Mutating a nanobody against an archaeal Fe-S cluster protein

Target, an archaeal Fe-S cluster protein or one domain of it: MNSHDMYQEHVLDHFAHPRNKEHVKNANALASNVNPLCGDTIGIEIRVKEGVIKTIGFTGTGCAISQASASIITEFVKGKKISAVKRMTSDDVFDVIGVPVTNARKKCALLAFQTIRKALEGVV

Starting nanobody: QVQLVETGGGLVQPGGSLRLSCTASGFTFSLFFNTWYRQAPGKQRELVAVIRPEDGSTNYTDSVRGRFTISRDNTKNMVYLQMNSLKPEDTAVYYCNVNGGSSWGQGTQVTVSS

This is the structural model for those sequences.
């Protein structure tokens, strides 16, 4: 099994078995967003404590790439400092997802991360 | 830019009630989180209540649970915060927000004092 096949299975696994697809009971940071091209929706709920993402969850509907990206990215940022997450770029997100993302799919792949950034804007 | 308007604040005695209202021009509340935040003098803005778009479920910060109720009227594109059993520590400027971004209204002052 080559590296491309392993990346596709990683994405398919996160789509079929999403991590962190849940409400966060004591969230203190949250945001929601819609992809205007396809109408994908996402809600992000975060519990930040002492500058660290302690709990994160997502909700919403959308295409396989947006849902898998939400699962992958929320799992990746859990436990990280909000300062580190605020410094991440779109290229970092594509690297974490681990598969090539076409130009047509870039907005789908970035929806969750952009919404996480939005949720953290009000957190010092 | 989204314009958010909060109304319904005022001066009230401890134990009293107020109902806050939020409208937004050019924005459909039902697609997004609808939230109330508050900011007391010298403190950071804090989340008070949320109503979620997908299932209408709600959540509250612990200090207001059981006393405050967030609700939404999609036909009027309005969000409300019913505040009962008000305490002096509820004194703050209250802000509504949609989708958690940096778009804030002027807020509405709630003062609870004897």
């Amino acid at each position: 099994m080559n590296s491309h096949d392993m990346y596709q299975e990683h994405v398919l696994d996160h789509f079929a078995h999403p991590r962190n697809k849940e409400h966060v009971k004591n969230a203190n940071a949250l945001a929601s967003n819609v992809n205007p091209l396809c109408g994908d929706t996402i809600g992000i709920e975060i519990r930040v404590k002492e500058g660290v993402i302690k709990t994160i969850g997502f909700t919403g509907t959308g295409c396989a790439i947006s849902q898998a990206s939400a699962s992958i990215i929320t799992e990746f940022v859990k436990g990280k400092k909000i300062s580190a997450v605020k410094r991440m770029t779109s290229d970092d997100v594509f690297d974490v997802i681990g598969v090539p993302v076409t130009n047509a799919r870039k907005k789908c792949a970035l929806l969750a991360f952009q919404t996480i950034r939005k949720a953290l804007e009000g957190v010092v | 830019q989204v314009q958010l308007v909060e109304t319904g604040g005022g001066l009230v005695q401890p134990g009293g009630s107020l109902r806050l209202s939020c409208t937004a021009s050019g924005f459909t509340f039902s697609l997004f989180f609808n939230t109330w935040y508050r900011q007391a003098p010298g403190k950071q803005r804090e989340l008070v209540a949320v109503i979620r778009p997908e299932d209408g479920s709600t959540n509250y910060t612990d200090s207001v649970r059981g006393r405050f109720t967030i609700s939404r009227d999609n036909t009027k594109n309005m969000v409300y915060l019913q505040m009962n059993s008000l305490k002096p520590e509820d004194t703050a400027v209250y802000y509504c927000n949609v989708n958690g971004g940096s778009s804030w209204g002027q807020g509405t002052q709630v003062t609870v004092s004897s």

The site spans target strand residues Asn28, Leu30 to Ser32, Gly43 to Glu45 and Thr59, loop residues His23 to Ala27, Glu121 and Val124, and Lys118 on a helix. Both chains are numbered sequentially, with no antibody scheme. All structures and binding effects here are predictions, not measurements. Each trial mutates the running best, initially the starting nanobody, and is compared with it.

Trial 1. Q: Binder Phe33 in CDR1 lies against target Leu30, Ala31, Ser32, Gly43 and Glu45, and Asp55 in CDR2 hydrogen-bonds to target His23. Give a verdict on F33S with D55N: tighter, looser, or same predicted binding? A: Far looser, with no reliable pose. Serine probably cannot cover the surface that the ring spans, though the lost charge may also matter.

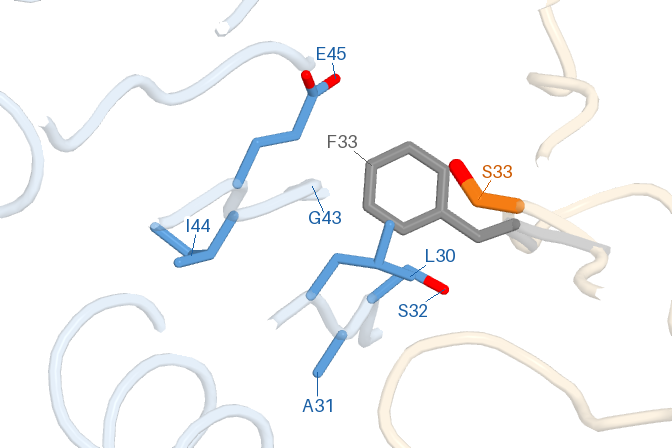
F33S (old side chain gray, new orange) beside target Leu30, Ser32 and Glu45 (blue). Dashes in these pictures mark polar contacts in a single prediction; the description keeps to bonds found in a majority of the models.

Trial 2. Q: Binder Phe33 covers that strand surface, while Asn59 in CDR2 grazes target Val24 and Lys25. Would F33Y with N59L tighten or loosen the modelled grip? A: Tighten it, making this the running best. Tyr33 keeps the ring's packing and adds a hydrogen bond to target Glu45, while Leu59 rests on target Ala27. Either gain could explain the result.

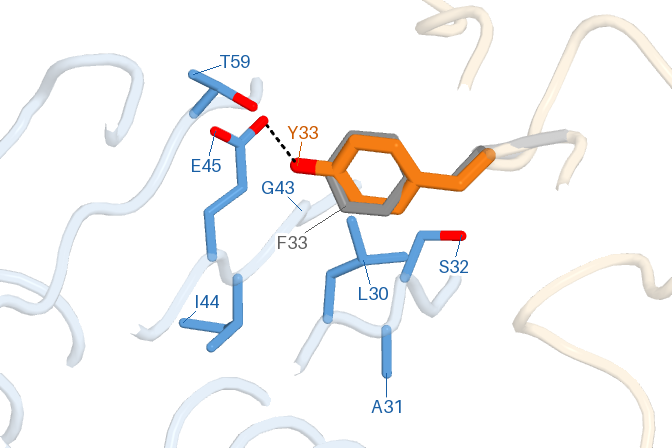
F33Y with target Leu30, Ser32, Gly43 and Glu45.

Trial 3. Q: Binder Leu31 has no stable contact, Thr35 brushes target Leu30, and Gly100 in CDR3 brushes target Lys118. Is the L31Y, T35N, G100M variant a stronger binder? A: No, it is predicted to be weaker. The new residues make only glancing contacts at most, and binder Phe32 leaves target Val34, perhaps because the loops shift.

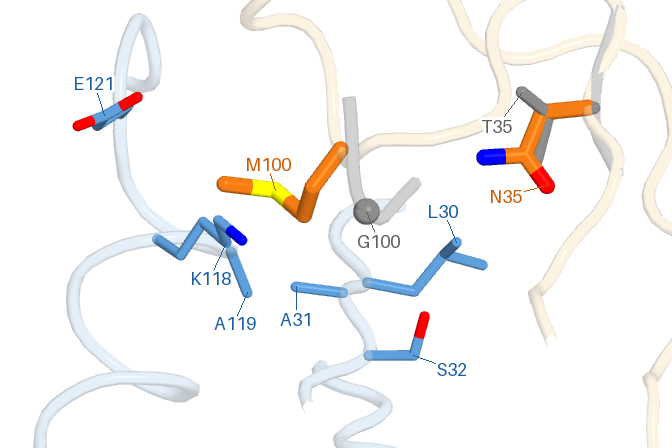
G100M and T35N near target Leu30, Lys118 and Glu121.

Trial 4. Q: Binder Phe32 rests on target Val34, Tyr33 covers the strands, and Asn99 skims target Leu30 to Ser32 and Lys118. What is the verdict on F32I, Y33Q and N99F together? A: Far looser in the prediction, with no trustworthy placement. Losing the ring at 33 is a plausible cause, but three mutations share the blame.

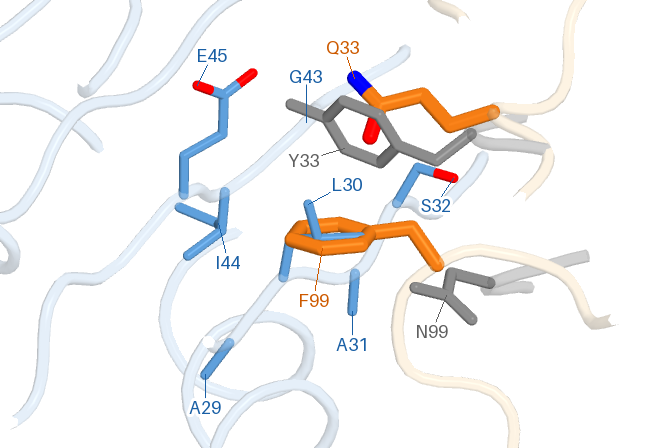
Y33Q and N99F with target Leu30, Ala31, Ser32 and Glu45.

Trial 5. Q: Binder Glu54 hydrogen-bonds to target Thr59, and Asn99 makes only light contacts. Would E54D with N99E tighten or loosen the modelled grip? A: Tighten it, and both are carried forward. The shorter Asp54 hydrogen-bonds to target His23, which binder Arg52 stops doing. Glu99 pairs backbones with target Ser32 and forms a salt bridge with target Lys118. These new polar links probably outweigh those lost.

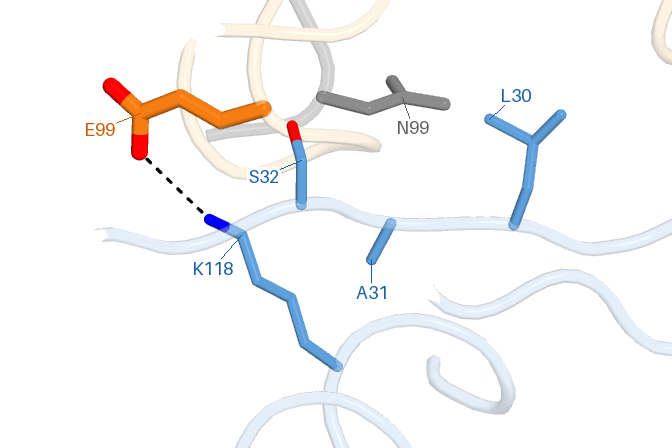
N99E with target Ser32 and Lys118.

Trial 6. Q: Binder Tyr33 hydrogen-bonds to target Glu45, while Arg52 forms a salt bridge with it and leans on target His23. Is the Y33F, R52I variant a stronger binder? A: No, it is predicted to be far weaker and has no dependable pose. Glu45 loses both polar partners. Since the starting design docks with Phe33, suspicion falls mainly on R52I.

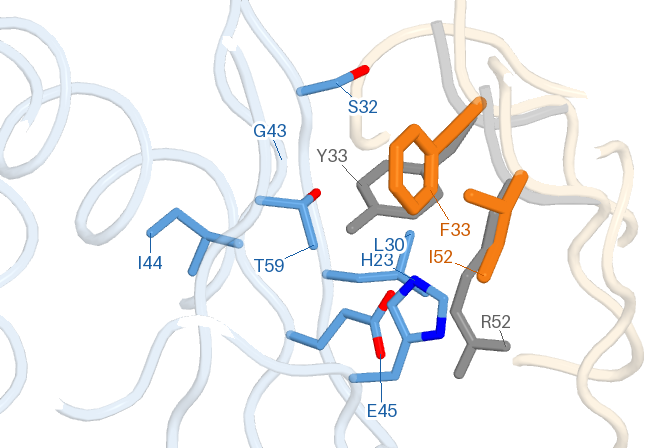
Y33F and R52I with target His23, Leu30 and Glu45.

Trial 7. Q: Binder Leu31 grazes target Val34, and Arg52 spans target His23 and Glu45. Give a verdict on L31W with R52K: tighter, looser, or same? A: Far looser as modelled, without a convincing pose. Lysine keeps the charge but lacks arginine's flat, multi-donor tip, which may be needed here. The bulky tryptophan could also interfere.

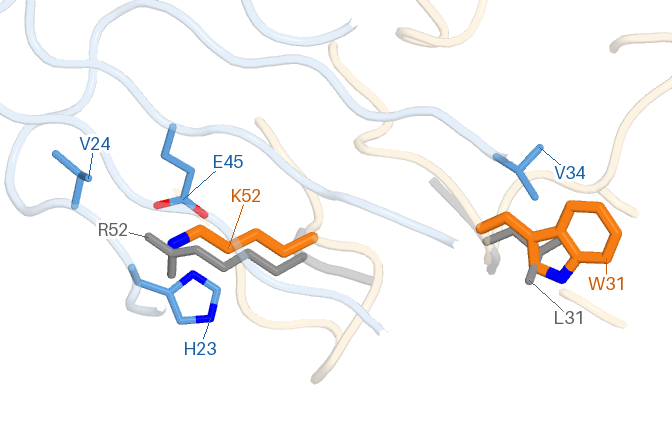
R52K and L31W near target His23, Val34 and Glu45.

Trial 8. Q: Binder Tyr33 lies across the strands, and Gly100 skims target Leu30, Ala31 and Lys118. Would Y33N with G100F tighten or loosen the predicted grip? A: Loosen it greatly, leaving the placement uncertain. Asparagine probably covers too little of the strands, and phenylalanine may crowd the space beside glycine.

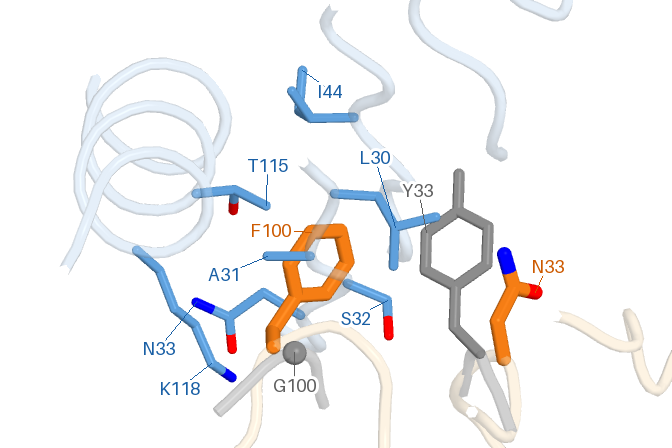
Y33N and G100F with target Leu30, Ser32 and Lys118.

Trial 9. Q: Binder Asp54 hydrogen-bonds to target His23, and Gly100 sits lightly against target Leu30, Ala31 and Lys118. Is the D54N, G100A variant a stronger binder? A: No, it is expected to be weaker. Asn54 holds no lasting contact, and Ala100 only brushes Lys118. Binder Arg52 regains its bond to His23, but Tyr33 loses a backbone bond to target Ser32. Aspartate's charge, glycine's small size, or both may matter.

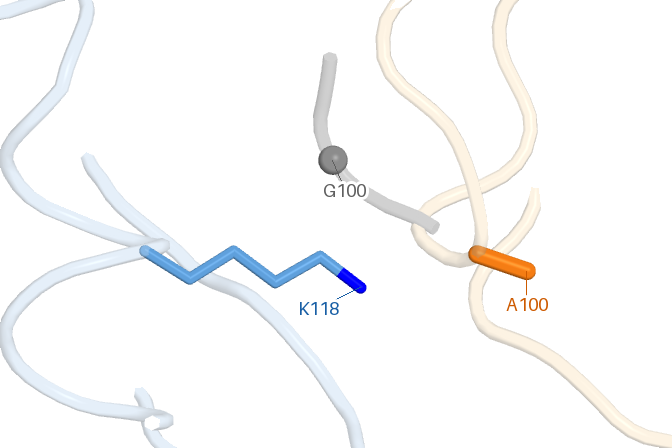
G100A beside target Lys118.

Trial 10. Q: Binder Phe32 rests on target Val34, Asn34 has no stable contact, and Glu99 bonds to target Ser32 and Lys118. What is the verdict on F32T, N34L and E99Q together? A: Tighter in the prediction, giving a new running best. Thr32 hydrogen-bonds to target Ser32, though binder Tyr33 loses its backbone bond there. Gln99 keeps the backbone pairing without the salt bridge, so that bridge seems dispensable. Leu34 stays out of contact, leaving any contribution unexplained.

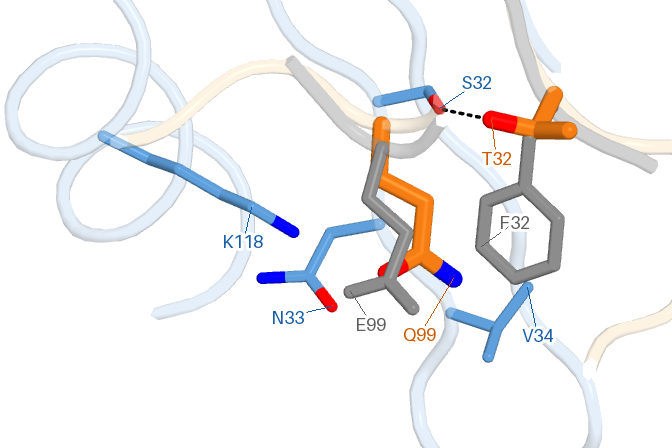
E99Q and F32T with target Ser32, Val34 and Lys118.

Trial 11. Q: Binder Arg52 now engages target His23, Glu45 and the Val24 backbone, while Ser57 grazes His23. Would R52A with S57D tighten or loosen the modelled grip? A: Loosen it sharply, with no credible pose. Alanine can replace none of arginine's bonds, and an added acid may be unwelcome in the vicinity of Glu45.

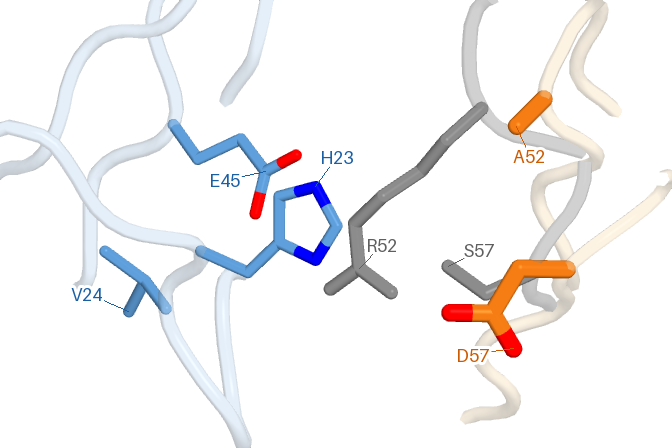
R52A and S57D with target His23, Val24 and Glu45.

Trial 12. Q: Binder Thr32 and Asp54 hydrogen-bond to target Ser32 and His23, respectively. Is the T32V, D54Q variant a stronger binder? A: No, it is predicted to be weaker. Val32, threonine's shape without the hydroxyl, merely brushes Ser32, and Gln54 just reaches target Thr41. The two lost hydrogen bonds likely explain the drop.

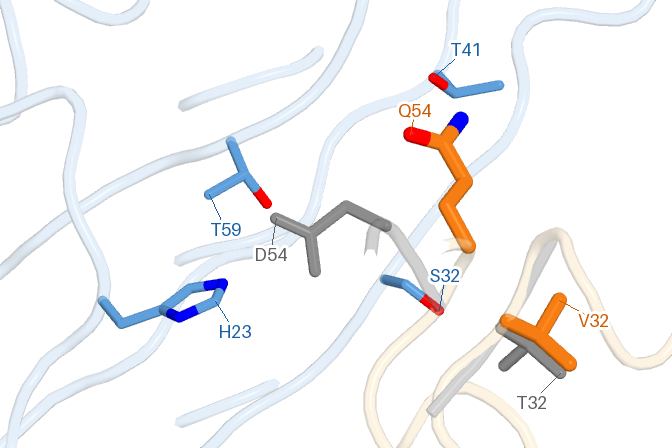
D54Q and T32V with target His23, Ser32 and Thr41.

Trial 13. Q: Binder Gln99 pairs backbones with target Ser32, and Gly101 skims target Lys118 and Glu121. Give a verdict on Q99L with G101H: tighter, looser, or same? A: Far looser as computed. Leu99 trades the backbone bond for packing on target Leu30 and Ala31, and His101 finds no steady partner. Binder Tyr33 loses target Ala31 and framework Leu47 loses target Asn28, suggesting a shift that Arg52's regained bond to target His23 cannot offset.

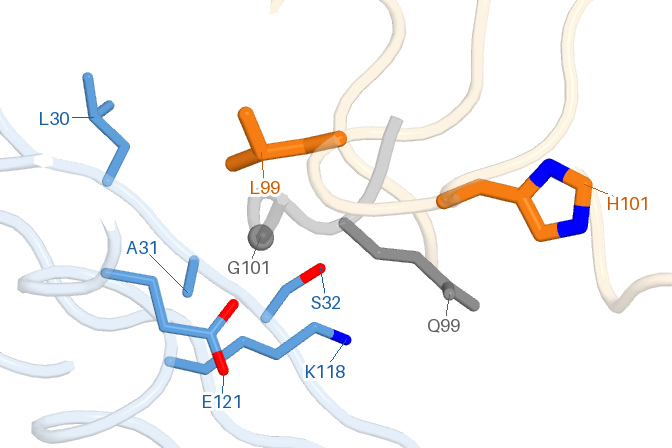
Q99L and G101H with target Leu30, Ala31, Ser32 and Glu121.

Trial 14. Q: Binder Thr32 bonds to target Ser32, and Arg52 links target His23, Val24 and Glu45. Would T32N with R52S tighten or loosen the predicted grip? A: Loosen it greatly, and no pose is reliable. Serine is short and uncharged, so it probably cannot span those partners. The effect of T32N cannot be separated.

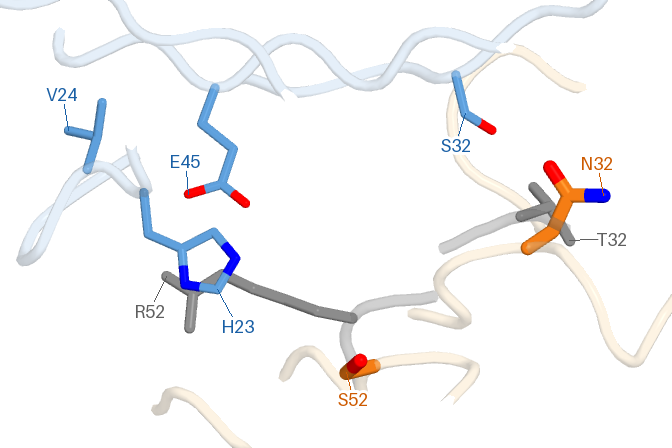
R52S and T32N with target His23, Val24, Ser32 and Glu45.

Trial 15. Q: Binder Asp54 bonds to target His23, and Leu59 rests on target Ala27. Is the D54K, L59V variant a stronger binder? A: No, it is predicted to be far weaker, with no settled placement. Lysine reverses the charge and cannot accept a hydrogen bond from histidine, while valine may fall short of Ala27.

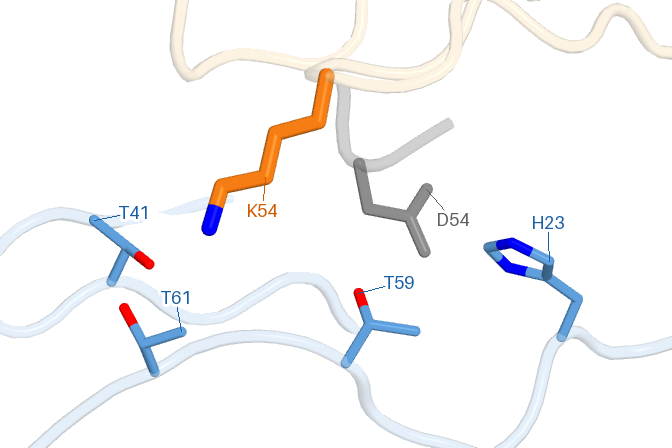
D54K near target His23, Thr41 and Thr59.

Trial 16. Q: Again binder Asp54 holds target His23 and Leu59 touches target Ala27. What is the verdict on D54I with L59I? A: Looser in the model. Ile59 packs against target Asn26 and Ala27, but Ile54 has no stable contact. Binder Asp55 takes over the His23 bond, Leu31 gains a backbone bond to target Ser32, and Gln99 loses its own while settling against target Lys118. These gains apparently fail to cover the losses.

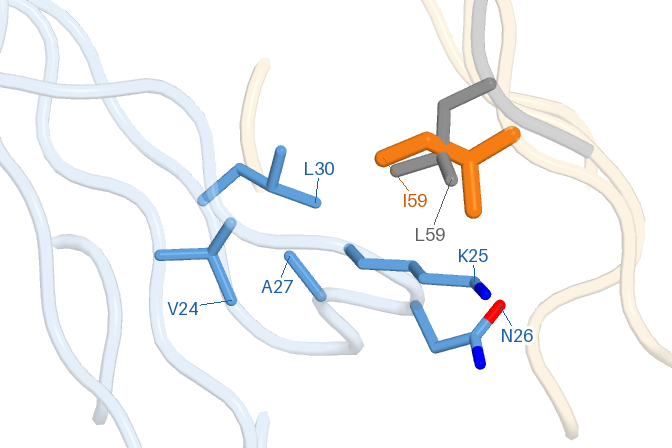
L59I with target Asn26 and Ala27.

Trial 17. Q: Binder Leu31 grazes target Ser32, Leu59 touches target Ala27, and Ser102 hydrogen-bonds to target Glu121. Would L31N, L59Y and S102R tighten or loosen the modelled grip? A: Loosen it. Yet Asn31 packs against target Thr41, Tyr59 meets target Asn26 and bonds to the Ala27 backbone, and Arg102 forms a salt bridge with Glu121. The contacts do not explain this result.

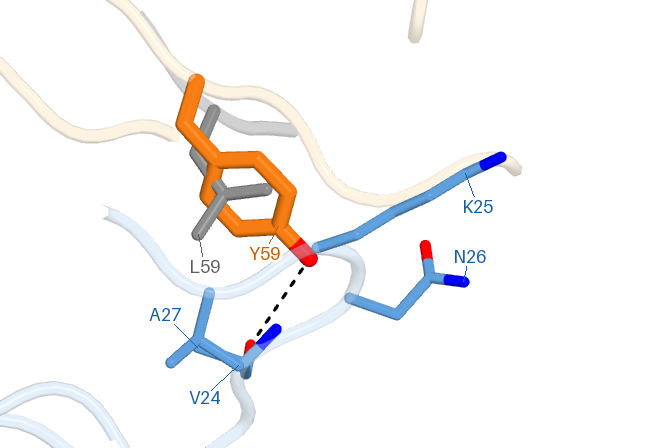
L59Y with target Asn26 and Ala27.

Trial 18. Q: Binder Arg52 bridges target His23, Val24 and Glu45, and Asp55 brushes His23. Is the R52D, D55G variant a stronger binder? A: No, it is predicted to be far weaker and lacks a trustworthy pose. An acid in arginine's place probably repels Glu45, and glycine may also loosen CDR2.

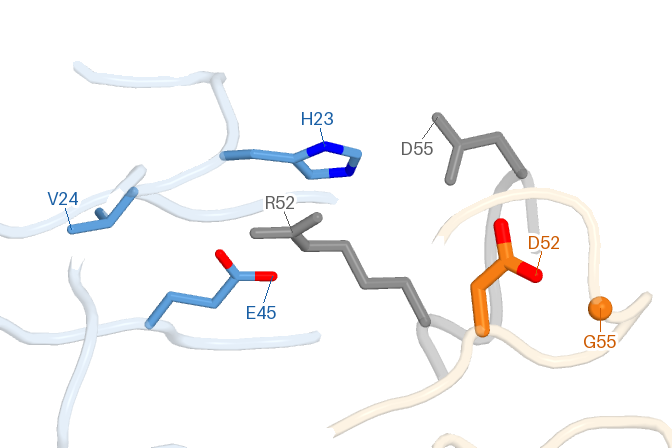
R52D and D55G with target His23, Val24 and Glu45.

The overall best comes from trial 10 and differs from the start by F32T, F33Y, N34L, E54D, N59L and N99Q. It is predicted to bind far better, with moderate confidence in its interface.

Final nanobody: QVQLVETGGGLVQPGGSLRLSCTASGFTFSLTYLTWYRQAPGKQRELVAVIRPDDGSTLYTDSVRGRFTISRDNTKNMVYLQMNSLKPEDTAVYYCNVQGGSSWGQGTQVTVSS

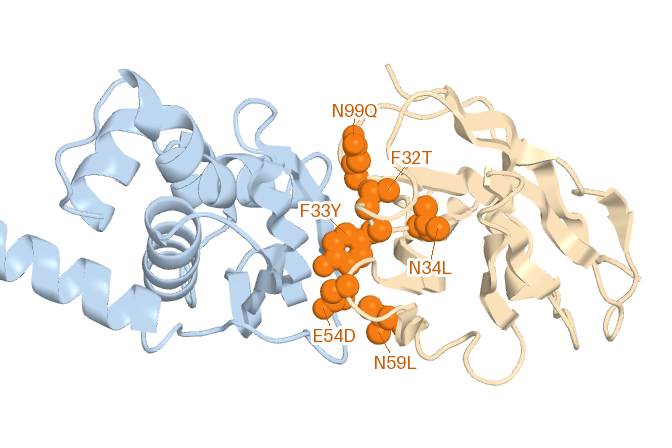
The final complex, with the target pale blue, the binder pale orange and changed side chains as orange spheres.

The predictions favor an aromatic ring at binder position 33, covering target Leu30 to Ser32 and Gly43, with tyrosine adding a bond to target Glu45. They favor arginine at 52, linking target Glu45, His23 and Val24. Around these, the best design uses Asp54 to bond target His23, Thr32 and the backbone of polar Gln99 to bond target Ser32, and Ser102 to bond target Glu121. Its nonpolar Leu47, Val50 and Leu59 rest on target Asn28, Leu30 and Ala27.

The predictions argue against removing the ring at 33 or replacing Arg52, even with lysine. They also disfavor neutral or positive residues at 54, hydrophobic ones at 99, and side chains at Gly100 or Gly101. Every trial combines mutations, so each preference is an inference, best supported where the pattern recurs.